# Side-chain swaps in a nanobody designed against a SPOR domain-containing protein

The target is a SPOR domain-containing protein from Cellvibrionaceae, or possibly one domain of it.

Target sequence: MQATIVYGFDSAQVASRFLNRVRASDFRGVKASFRQGGTQVRIVYPLAELDGYDSTCADLDELASALDGIEISHQ

Starting nanobody, numbered sequentially: QVQLQESGGGLVQAGGSLRLSCAASGSITSDNPMGWYRQAPGKQREFVAISRGTRTLYAGSVKGRFTISRDNAKNTVYLQMNSLEPEDTAVYYCNVILRSRTYWGQGTQVTVSA

Here is the predicted structure of the unmutated complex.
Amino acid sequence: MQATIVYGFDSAQVASRFLNRVRASDFRGVKASFRQGGTQVRIVYPLAELDGYDSTCADLDELASALDGIEISHQ
Amino acid sequence: QVQLQESGGGLVQAGGSLRLSCAASGSITSDNPMGWYRQAPGKQREFVAISRGTRTLYAGSVKGRFTISRDNAKNTVYLQMNSLEPEDTAVYYCNVILRSRTYWGQGTQVTVSA
């Protein structure tokens, strides 16, 4: 099963830093791409249970928050 | 579960202002992002603004004209829209992100006439 998060950032430069950190991290099966002129990053990742605890989301949120990013949608 | 109700839309002349409100039901804290999207006819829904804690983000097209604010005691988010242009015409949707899901309101129409 897959989940999708979009994170927004203040600039394309900050969004690029976030994406590079995600790709350098030990996330399994994560796909990341830019959106909306490069200020947003879309993350698609595997999730075992839709309603269970989502440790991947929690870890991604910590990375994004360190760069003043905000989750702007989640599916 | 969360229910969202937008209000404050309407018809306004270019250069005018509107203030949108969105009240959310349920157990929401300041750490849950709340924000606004809009959808013009024939276009995809686009991000406008979002608030989480003390941080805010805006789409480039609305920076300096729109201000998001929040009353966490009332689970309510606001969008002050100044210097409105006809290109701002859209249905405006409120959202909140809670437990890895996005919840949406039904939308409120904003129409900006030349």
């Amino acid at each position: 099963m897959q989940a999708t998060i979009v994170y927004g950032f203040d600039s394309a430069q900050v969004a690029s830093r976030f994406l590079n950190r995600v790709r350098a991290s030990d996330f399994r099966g994560v796909k990341a791409s830019f959106r909306q002129g490069g200020t947003q990053v879309r993350i698609v990742y595997p999730l075992a249970e839709l309603d269970g605890y989502d440790s991947t989301c929690a870890d991604l949120d910590e990375l994004a928050s360190a760069l003043d990013g905000i989750e702007i949608s989640h599916q | 579960q969360v229910q969202l109700q937008e209000s404050g839309g309407g018809l306004v002349q270019a250069g005018g202002s509107l203030r949108l409100s969105c009240a959310a039901s349920g157990s929401i804290t300041s750490d849950n992002p709340m924000g606004w999207y809009r959808q013009a006819p024939g276009k995809q829904r686009e991000f406008v603004a979002i608030s989480r804690g003390t941080r805010t983000l805006y789409a480039g097209s609305v920076k300096g004209r729109f201000t998001i604010s929040r009353d966490n005691a009332k689970n309510t988010v606001y969008l002050q829209m100044n210097s409105l242009e006809p290109e701002d015409t859209a249905v405006y949707y409120c959202n909140v992100i809670l437990r890895s899901r996005t919840y949406w309101g039904q939308g409120t129409q904003v129409t900006v006439s030349a």

All structures and outcomes here are computed rather than measured, so every statement about binding is a prediction drawn from a modelled interface.

## 1. L57F

Leu57, in the binder's CDR2 loop, rests against target Gly8, Phe9, Asp10 and Ile70. Swapping it for phenylalanine is predicted to be very harmful, and the starting sequence remains the working design. The candidate cannot be placed reliably on the target, perhaps because the ring is too bulky for this site.

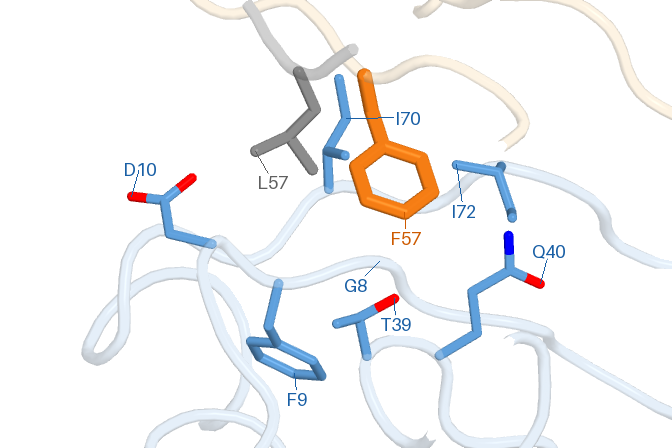
L57F, with the old side chain in gray, the new one in orange and target residues, including Phe9 and Ile70, in blue. Throughout, dashed lines are the polar contacts of just the one model drawn; the text follows the consensus of the predictions, so the two can differ.

## 2. R101K

Arg101 in CDR3 only grazes target His74. Lysine is predicted to be harmless but brings no gain, so arginine stays. The new side chain touches His74 just as lightly, as might be expected of a swap that preserves charge at the interface's edge.

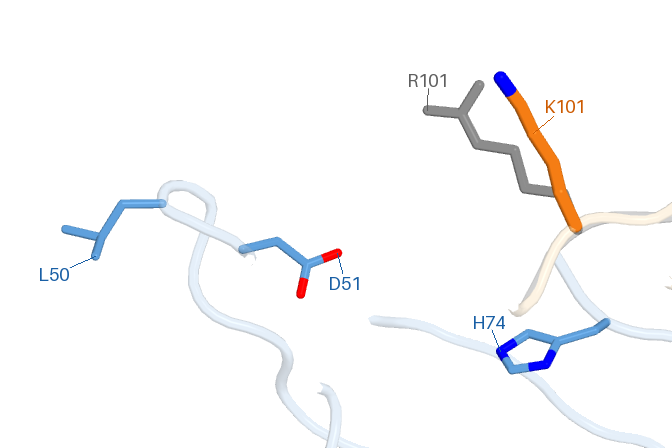
R101K beside target Leu50, Asp51 and His74.

## 3. T102L

Thr102 in CDR3 hydrogen-bonds to the backbone of target His74 through both its backbone and its side chain. The predicted effect of leucine is neutral, and it is not adopted. Leu102 merely brushes target Ser73 and His74, which suggests that these hydrogen bonds are dispensable.

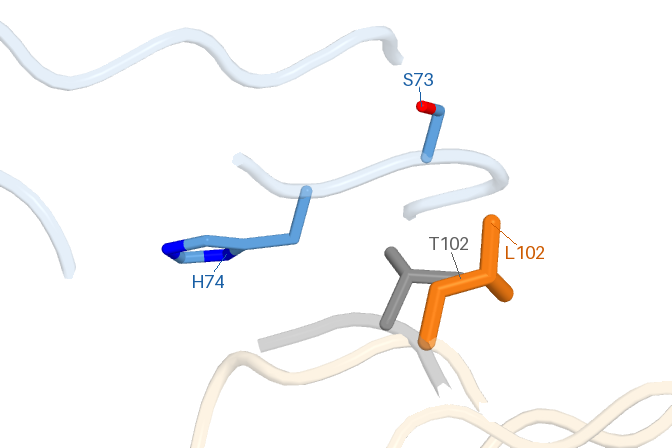
T102L with target Ser73 and His74.

## 4. I97Q and R101I

In CDR3, Ile97 lies along target Glu71, Ile72 and Ser73, while Arg101 skims His74. Together the swaps are predicted to be harmful, and both are dropped.

Gln97 hydrogen-bonds to the Glu71 backbone, and Ile101 makes no lasting contact. Binder Arg52 trades its salt bridge with target Asp61 for a hydrogen bond to Ser65. At target His74, binder Ser100 loses its packing and Thr102 its backbone pairing. Lost hydrophobic packing at position 97 may be responsible, but neither swap is tested alone.

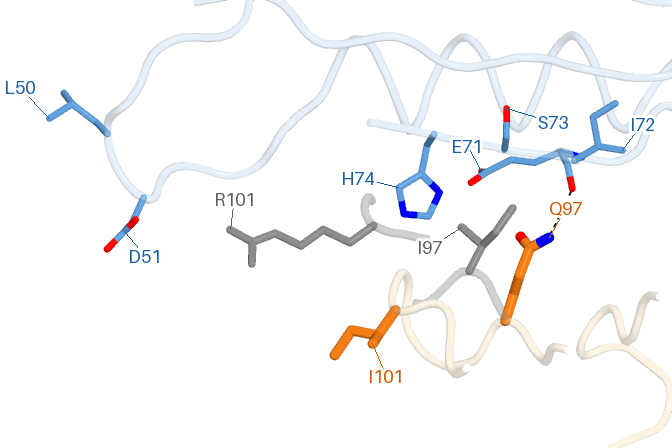
I97Q and R101I near target Glu71, Ile72, Ser73 and His74.

## 5. R101Y

Binder Arg101, with its faint contact to target His74, becomes tyrosine. This is predicted to be harmless, without improving on the working design, which is retained. Tyr101 also stays at the fringe of His74, so a positive charge appears unnecessary here.

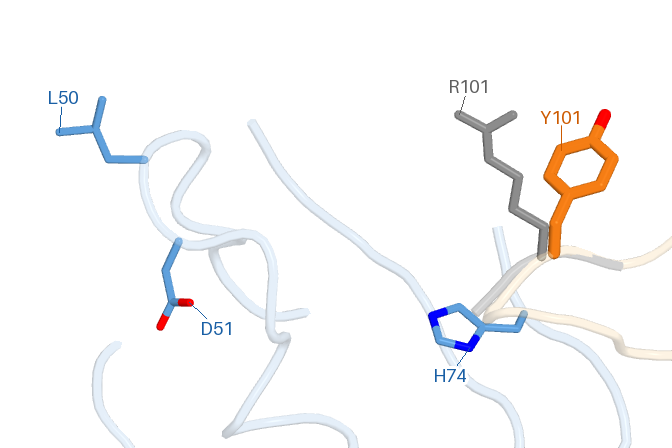
R101Y alongside target Leu50, Asp51 and His74.

## 6. N95R and I97R

Arginines replace two CDR3 residues: Asn95, which just reaches target Ile72, and Ile97, which covers Glu71 through Ser73. The pair is predicted to be severely harmful and is discarded. No dependable binding position emerges. Long, charged side chains may be hard to bury beside nonpolar Ile72, though either swap could be the cause.

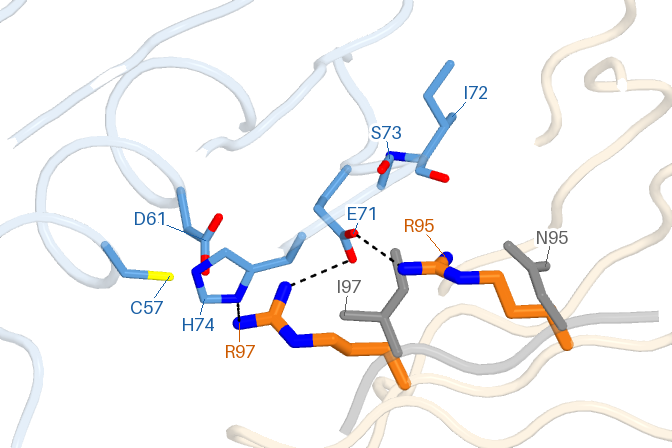
N95R and I97R with target residues including Asp61, Glu71 and Ile72.

## 7. G53N and S100Y

Gly53 in CDR2 has no persistent target contact, while Ser100 in CDR3 leans on target His74 and bonds to it through its own backbone. The combination is predicted to be helpful, and this candidate becomes the working design.

Tyr100 keeps both His74 interactions, adds packing against target Asp54 and Cys57, and hydrogen-bonds to the Asp54 backbone. Asn53 still does not engage the target. The reach of the ring and its hydroxyl is the likelier explanation, although a contribution from Asn53 cannot be excluded.

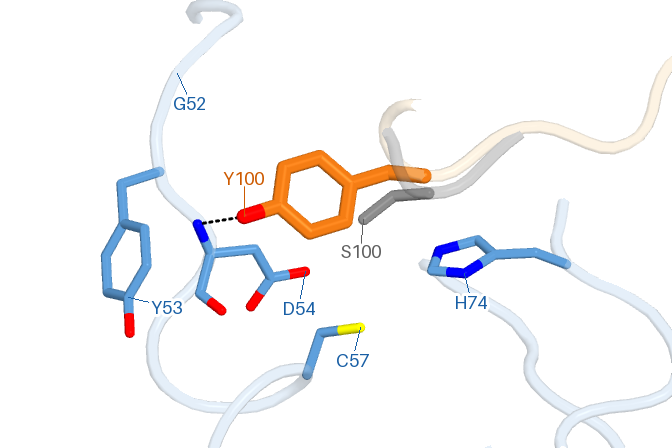
S100Y among target Gly52, Tyr53, Asp54, Cys57 and His74.

## 8. N95L

Binder Asn95 makes only marginal contact with target Ile72. Leucine here is predicted to be helpful and is carried forward. Its contact with Ile72 is equally slight, so the contacts do not explain the gain. A nonpolar side chain may simply suit these surroundings better.

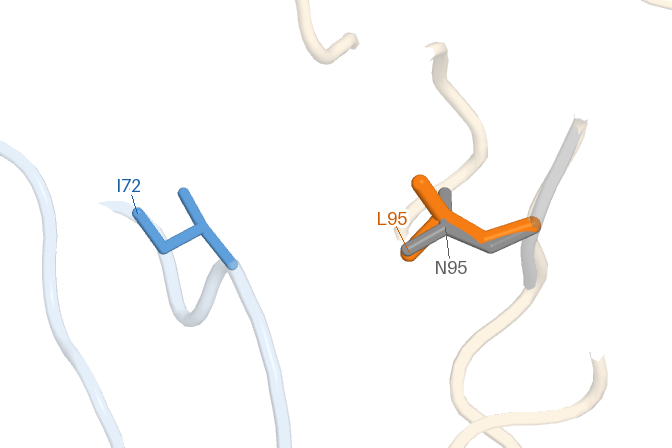
N95L next to target Ile72.

## 9. L98A

Leu98 in CDR3 has no regular partner on the target. Trimming it to alanine is predicted to be helpful, and the swap joins the working design. Ala98 has no partner either, so any benefit is presumably indirect, perhaps through the shape of the loop.

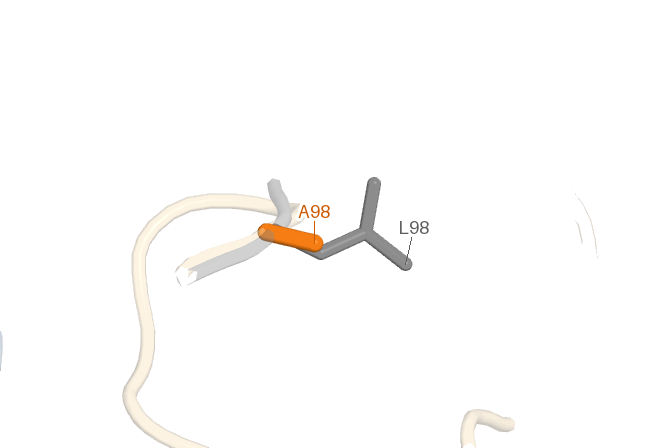
L98A, with no target residue near enough to be drawn.

## 10. T56F

Thr56 in CDR2 lightly touches target Asp10 and Ile70. Phenylalanine is predicted to be harmless, but offers no advantage and is not kept. The ring makes the same glancing contacts, suggesting that its extra bulk lies mostly outside the interface.

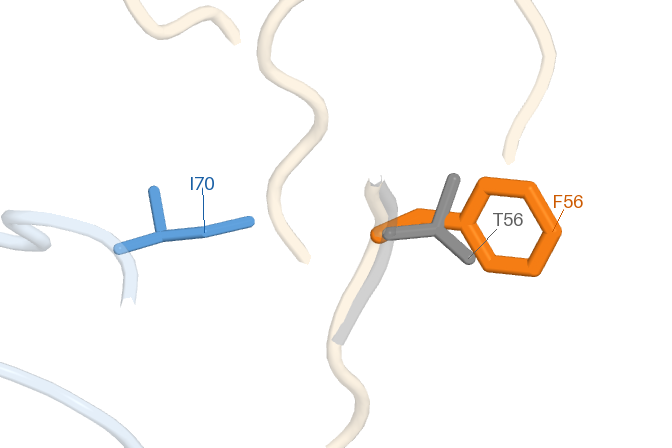
T56F beside target Ile70.

## 11. R101S

This candidate shortens binder Arg101, still at the margin of target His74, to serine. The change is predicted to be harmful, so arginine remains. Ser101 grazes His74 too, leaving the loss unexplained by contacts. Since lysine and tyrosine are tolerated in the starting design, the loop may prefer a larger side chain here.

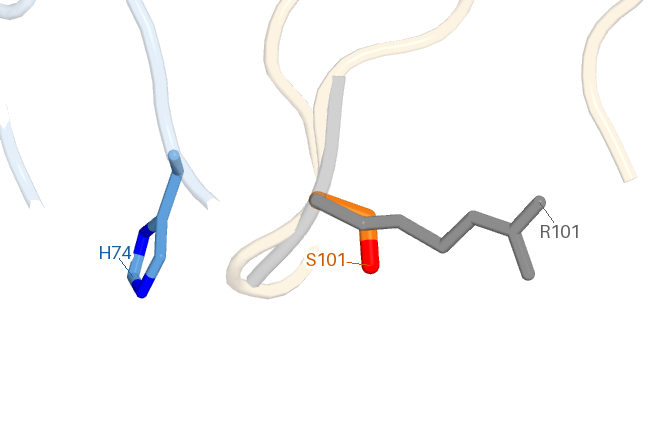
R101S near target His74.

## 12. R52V

Arg52 in CDR2 forms a salt bridge with target Asp61 and presses against Ile70. Valine is predicted to be harmful and is set aside.

Val52 retains only the Ile70 contact. Binder Pro33 and Leu57 lose their packing against Ile70, and Tyr100 loses its backbone bond to His74. Binder Arg55 gains a hydrogen bond to the target's Gly69 backbone, and Tyr100 now meets target Leu47 and Gly52. These gains apparently cannot offset the losses, of which the salt bridge is the most direct.

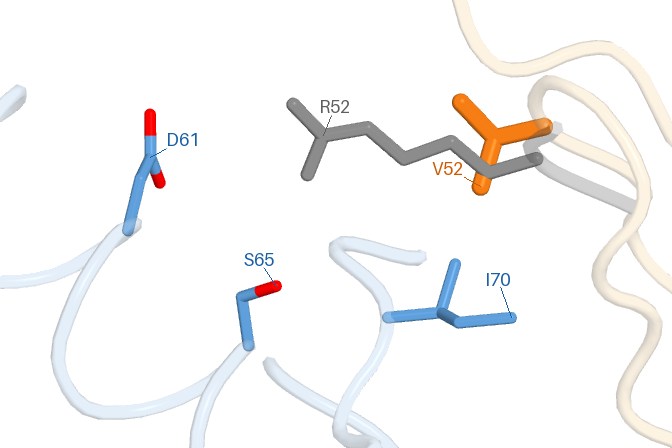
R52V with target Asp61, Ser65 and Ile70.

## 13. I50E and Y100K

Ile50 in CDR2 sits against target Ile70 and Ile72, and binder Tyr100 spans Asp54, Cys57 and His74. Making both charged is predicted to be very harmful, and the working design stands. The candidate's placement on the target is uncertain. Burying a carboxylate against two isoleucines is probably costly, as is losing the ring, but their shares cannot be separated.

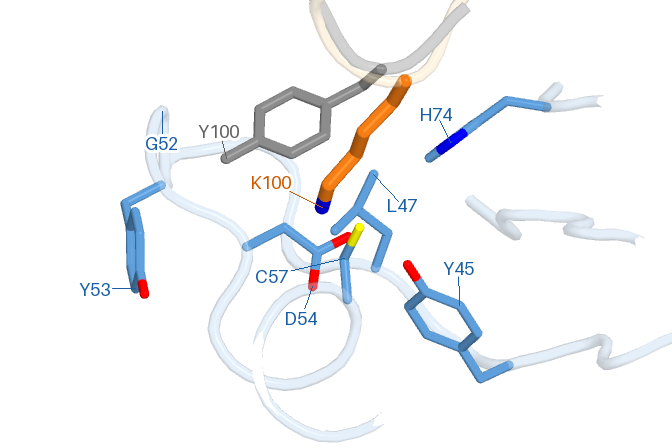
Y100K, laid onto the earlier design's pose, near target Asp54, Cys57 and His74.

## 14. Y100R

Binder Tyr100, which contacts target Asp54, Cys57 and His74, now changes alone. Arginine is predicted to be harmful and is not retained. It preserves the His74 interactions and still meets Asp54, but loses the Cys57 packing and the bond to the Asp54 backbone. No salt bridge forms, so this site seems to reward tyrosine's shape and hydroxyl over a complementary charge.

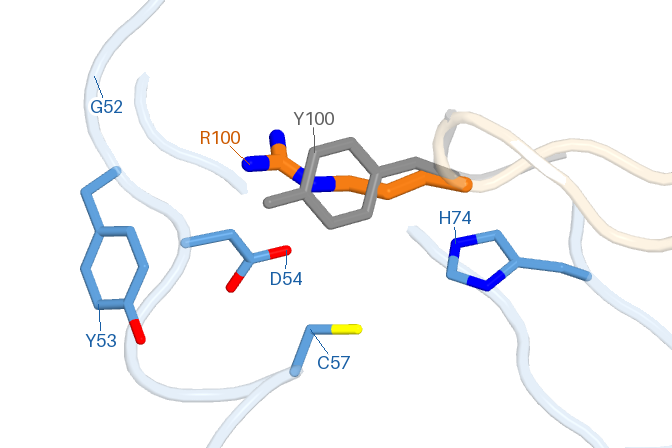
Y100R with target residues including Asp54, Cys57 and His74.

## 15. L57Y and R101Y

Tyrosines replace binder Leu57, nestled against target Gly8, Phe9, Asp10 and Ile70, and binder Arg101, which skims His74. The predicted effect is strongly harmful, and neither swap is kept.

Tyr57 packs against target Gly8, Phe9, Gln40 and Ile72 and hydrogen-bonds to Thr39 and Gln40, but leaves Asp10 and Ile70. Tyr101 only brushes His74, while binder Tyr100 and Thr102 lose their backbone bonds to it. Given that R101Y is harmless and L57F very harmful in the starting design's predictions, a ring at position 57 is the likelier cause, despite its new hydrogen bonds.

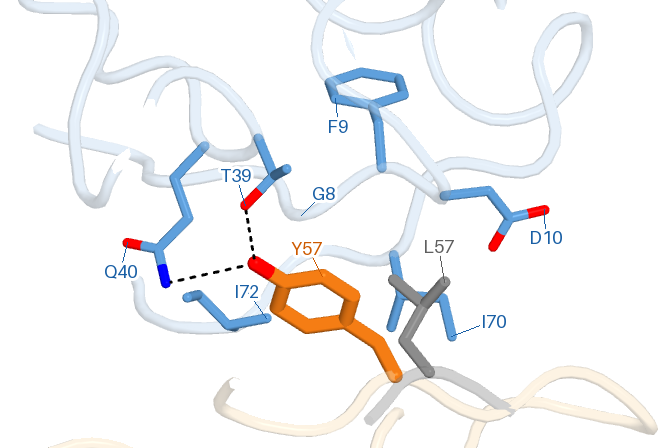
L57Y near target Phe9, Thr39, Gln40, Ile70 and Ile72.

## 16. P33Y

Pro33 in CDR1 rests on target Ile70. Tyrosine is predicted to be highly harmful, so proline stays. Tyr33 reaches both Ile70 and Glu71, but binder Arg52 loses its Asp61 salt bridge and its Ile70 packing. The larger ring probably displaces this useful neighbour.

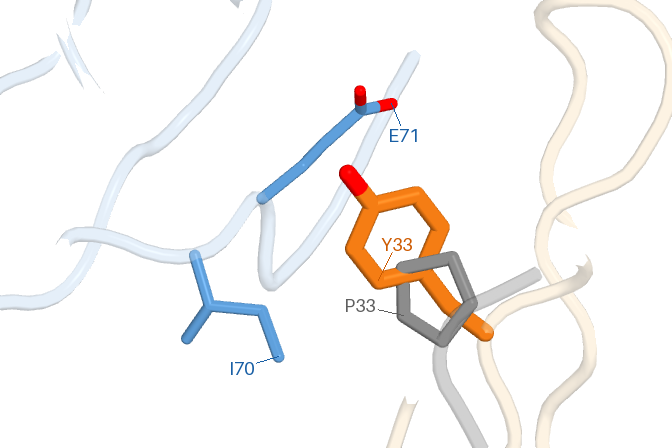
P33Y beside target Ile70 and Glu71.

## 17. T56I

Binder Thr56, on the periphery of target Asp10 and Ile70, becomes isoleucine. The swap is predicted to be neutral, leaving the working design unchanged. Ile56 touches the same residues just as faintly, again suggesting that added hydrophobic surface finds little to cover here.

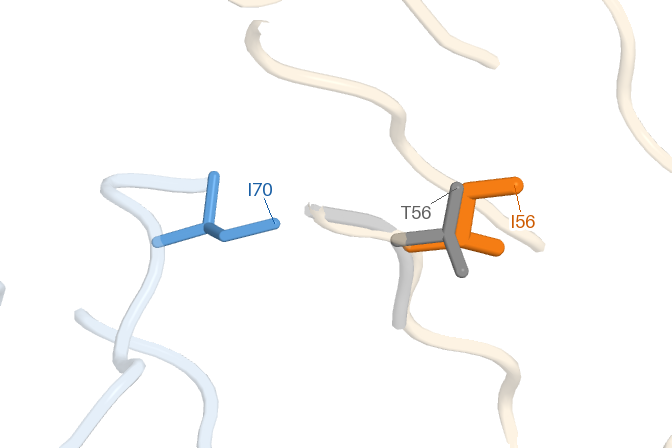
T56I next to target Ile70.

## The resulting design and what the predictions favor

The best design is candidate 9, which carries G53N, N95L, L98A and S100Y. It is predicted to bind far better than the starting nanobody, and its interface is modelled with confidence.

Final sequence: QVQLQESGGGLVQAGGSLRLSCAASGSITSDNPMGWYRQAPGKQREFVAISRNTRTLYAGSVKGRFTISRDNAKNTVYLQMNSLEPEDTAVYYCLVIARYRTYWGQGTQVTVSA

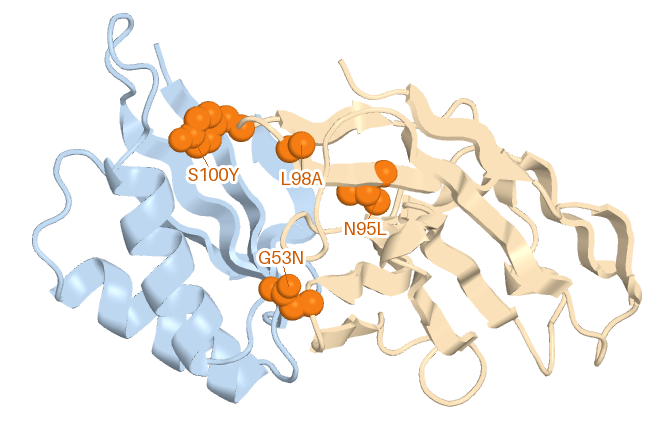
The final complex, with the target in pale blue, the binder in pale orange and side chains that differ from the start as orange spheres.

The predictions favor a close-fitting nonpolar surface over target Ile70 and Ile72, supplied by binder Pro33, Ile50, Leu57, Ile97 and framework Phe47. Polar contacts surround it. Binder Arg52 pairs with target Asp61, and framework Tyr37 bonds to the Ile72 backbone. In the final model, binder Arg55 also pairs with target Asp68 and bonds to the Ser65 backbone. Tyr37, Phe47 and Arg55 are never swapped, so their importance is inferred from contacts alone.

In CDR3, the favored pattern is tyrosine at 100, bridging target Asp54, Cys57 and His74, with leucine at 95 and alanine at 98. Binder positions 56 and 102 tolerate the hydrophobic swaps tried, and 101 accepts lysine or tyrosine. The predictions argue against aromatic rings at 33 and 57, valine at 52, arginine at 100 and serine at 101. On the evidence of paired swaps only, they also discourage charge at 50 and 95, and polar or charged side chains at 97.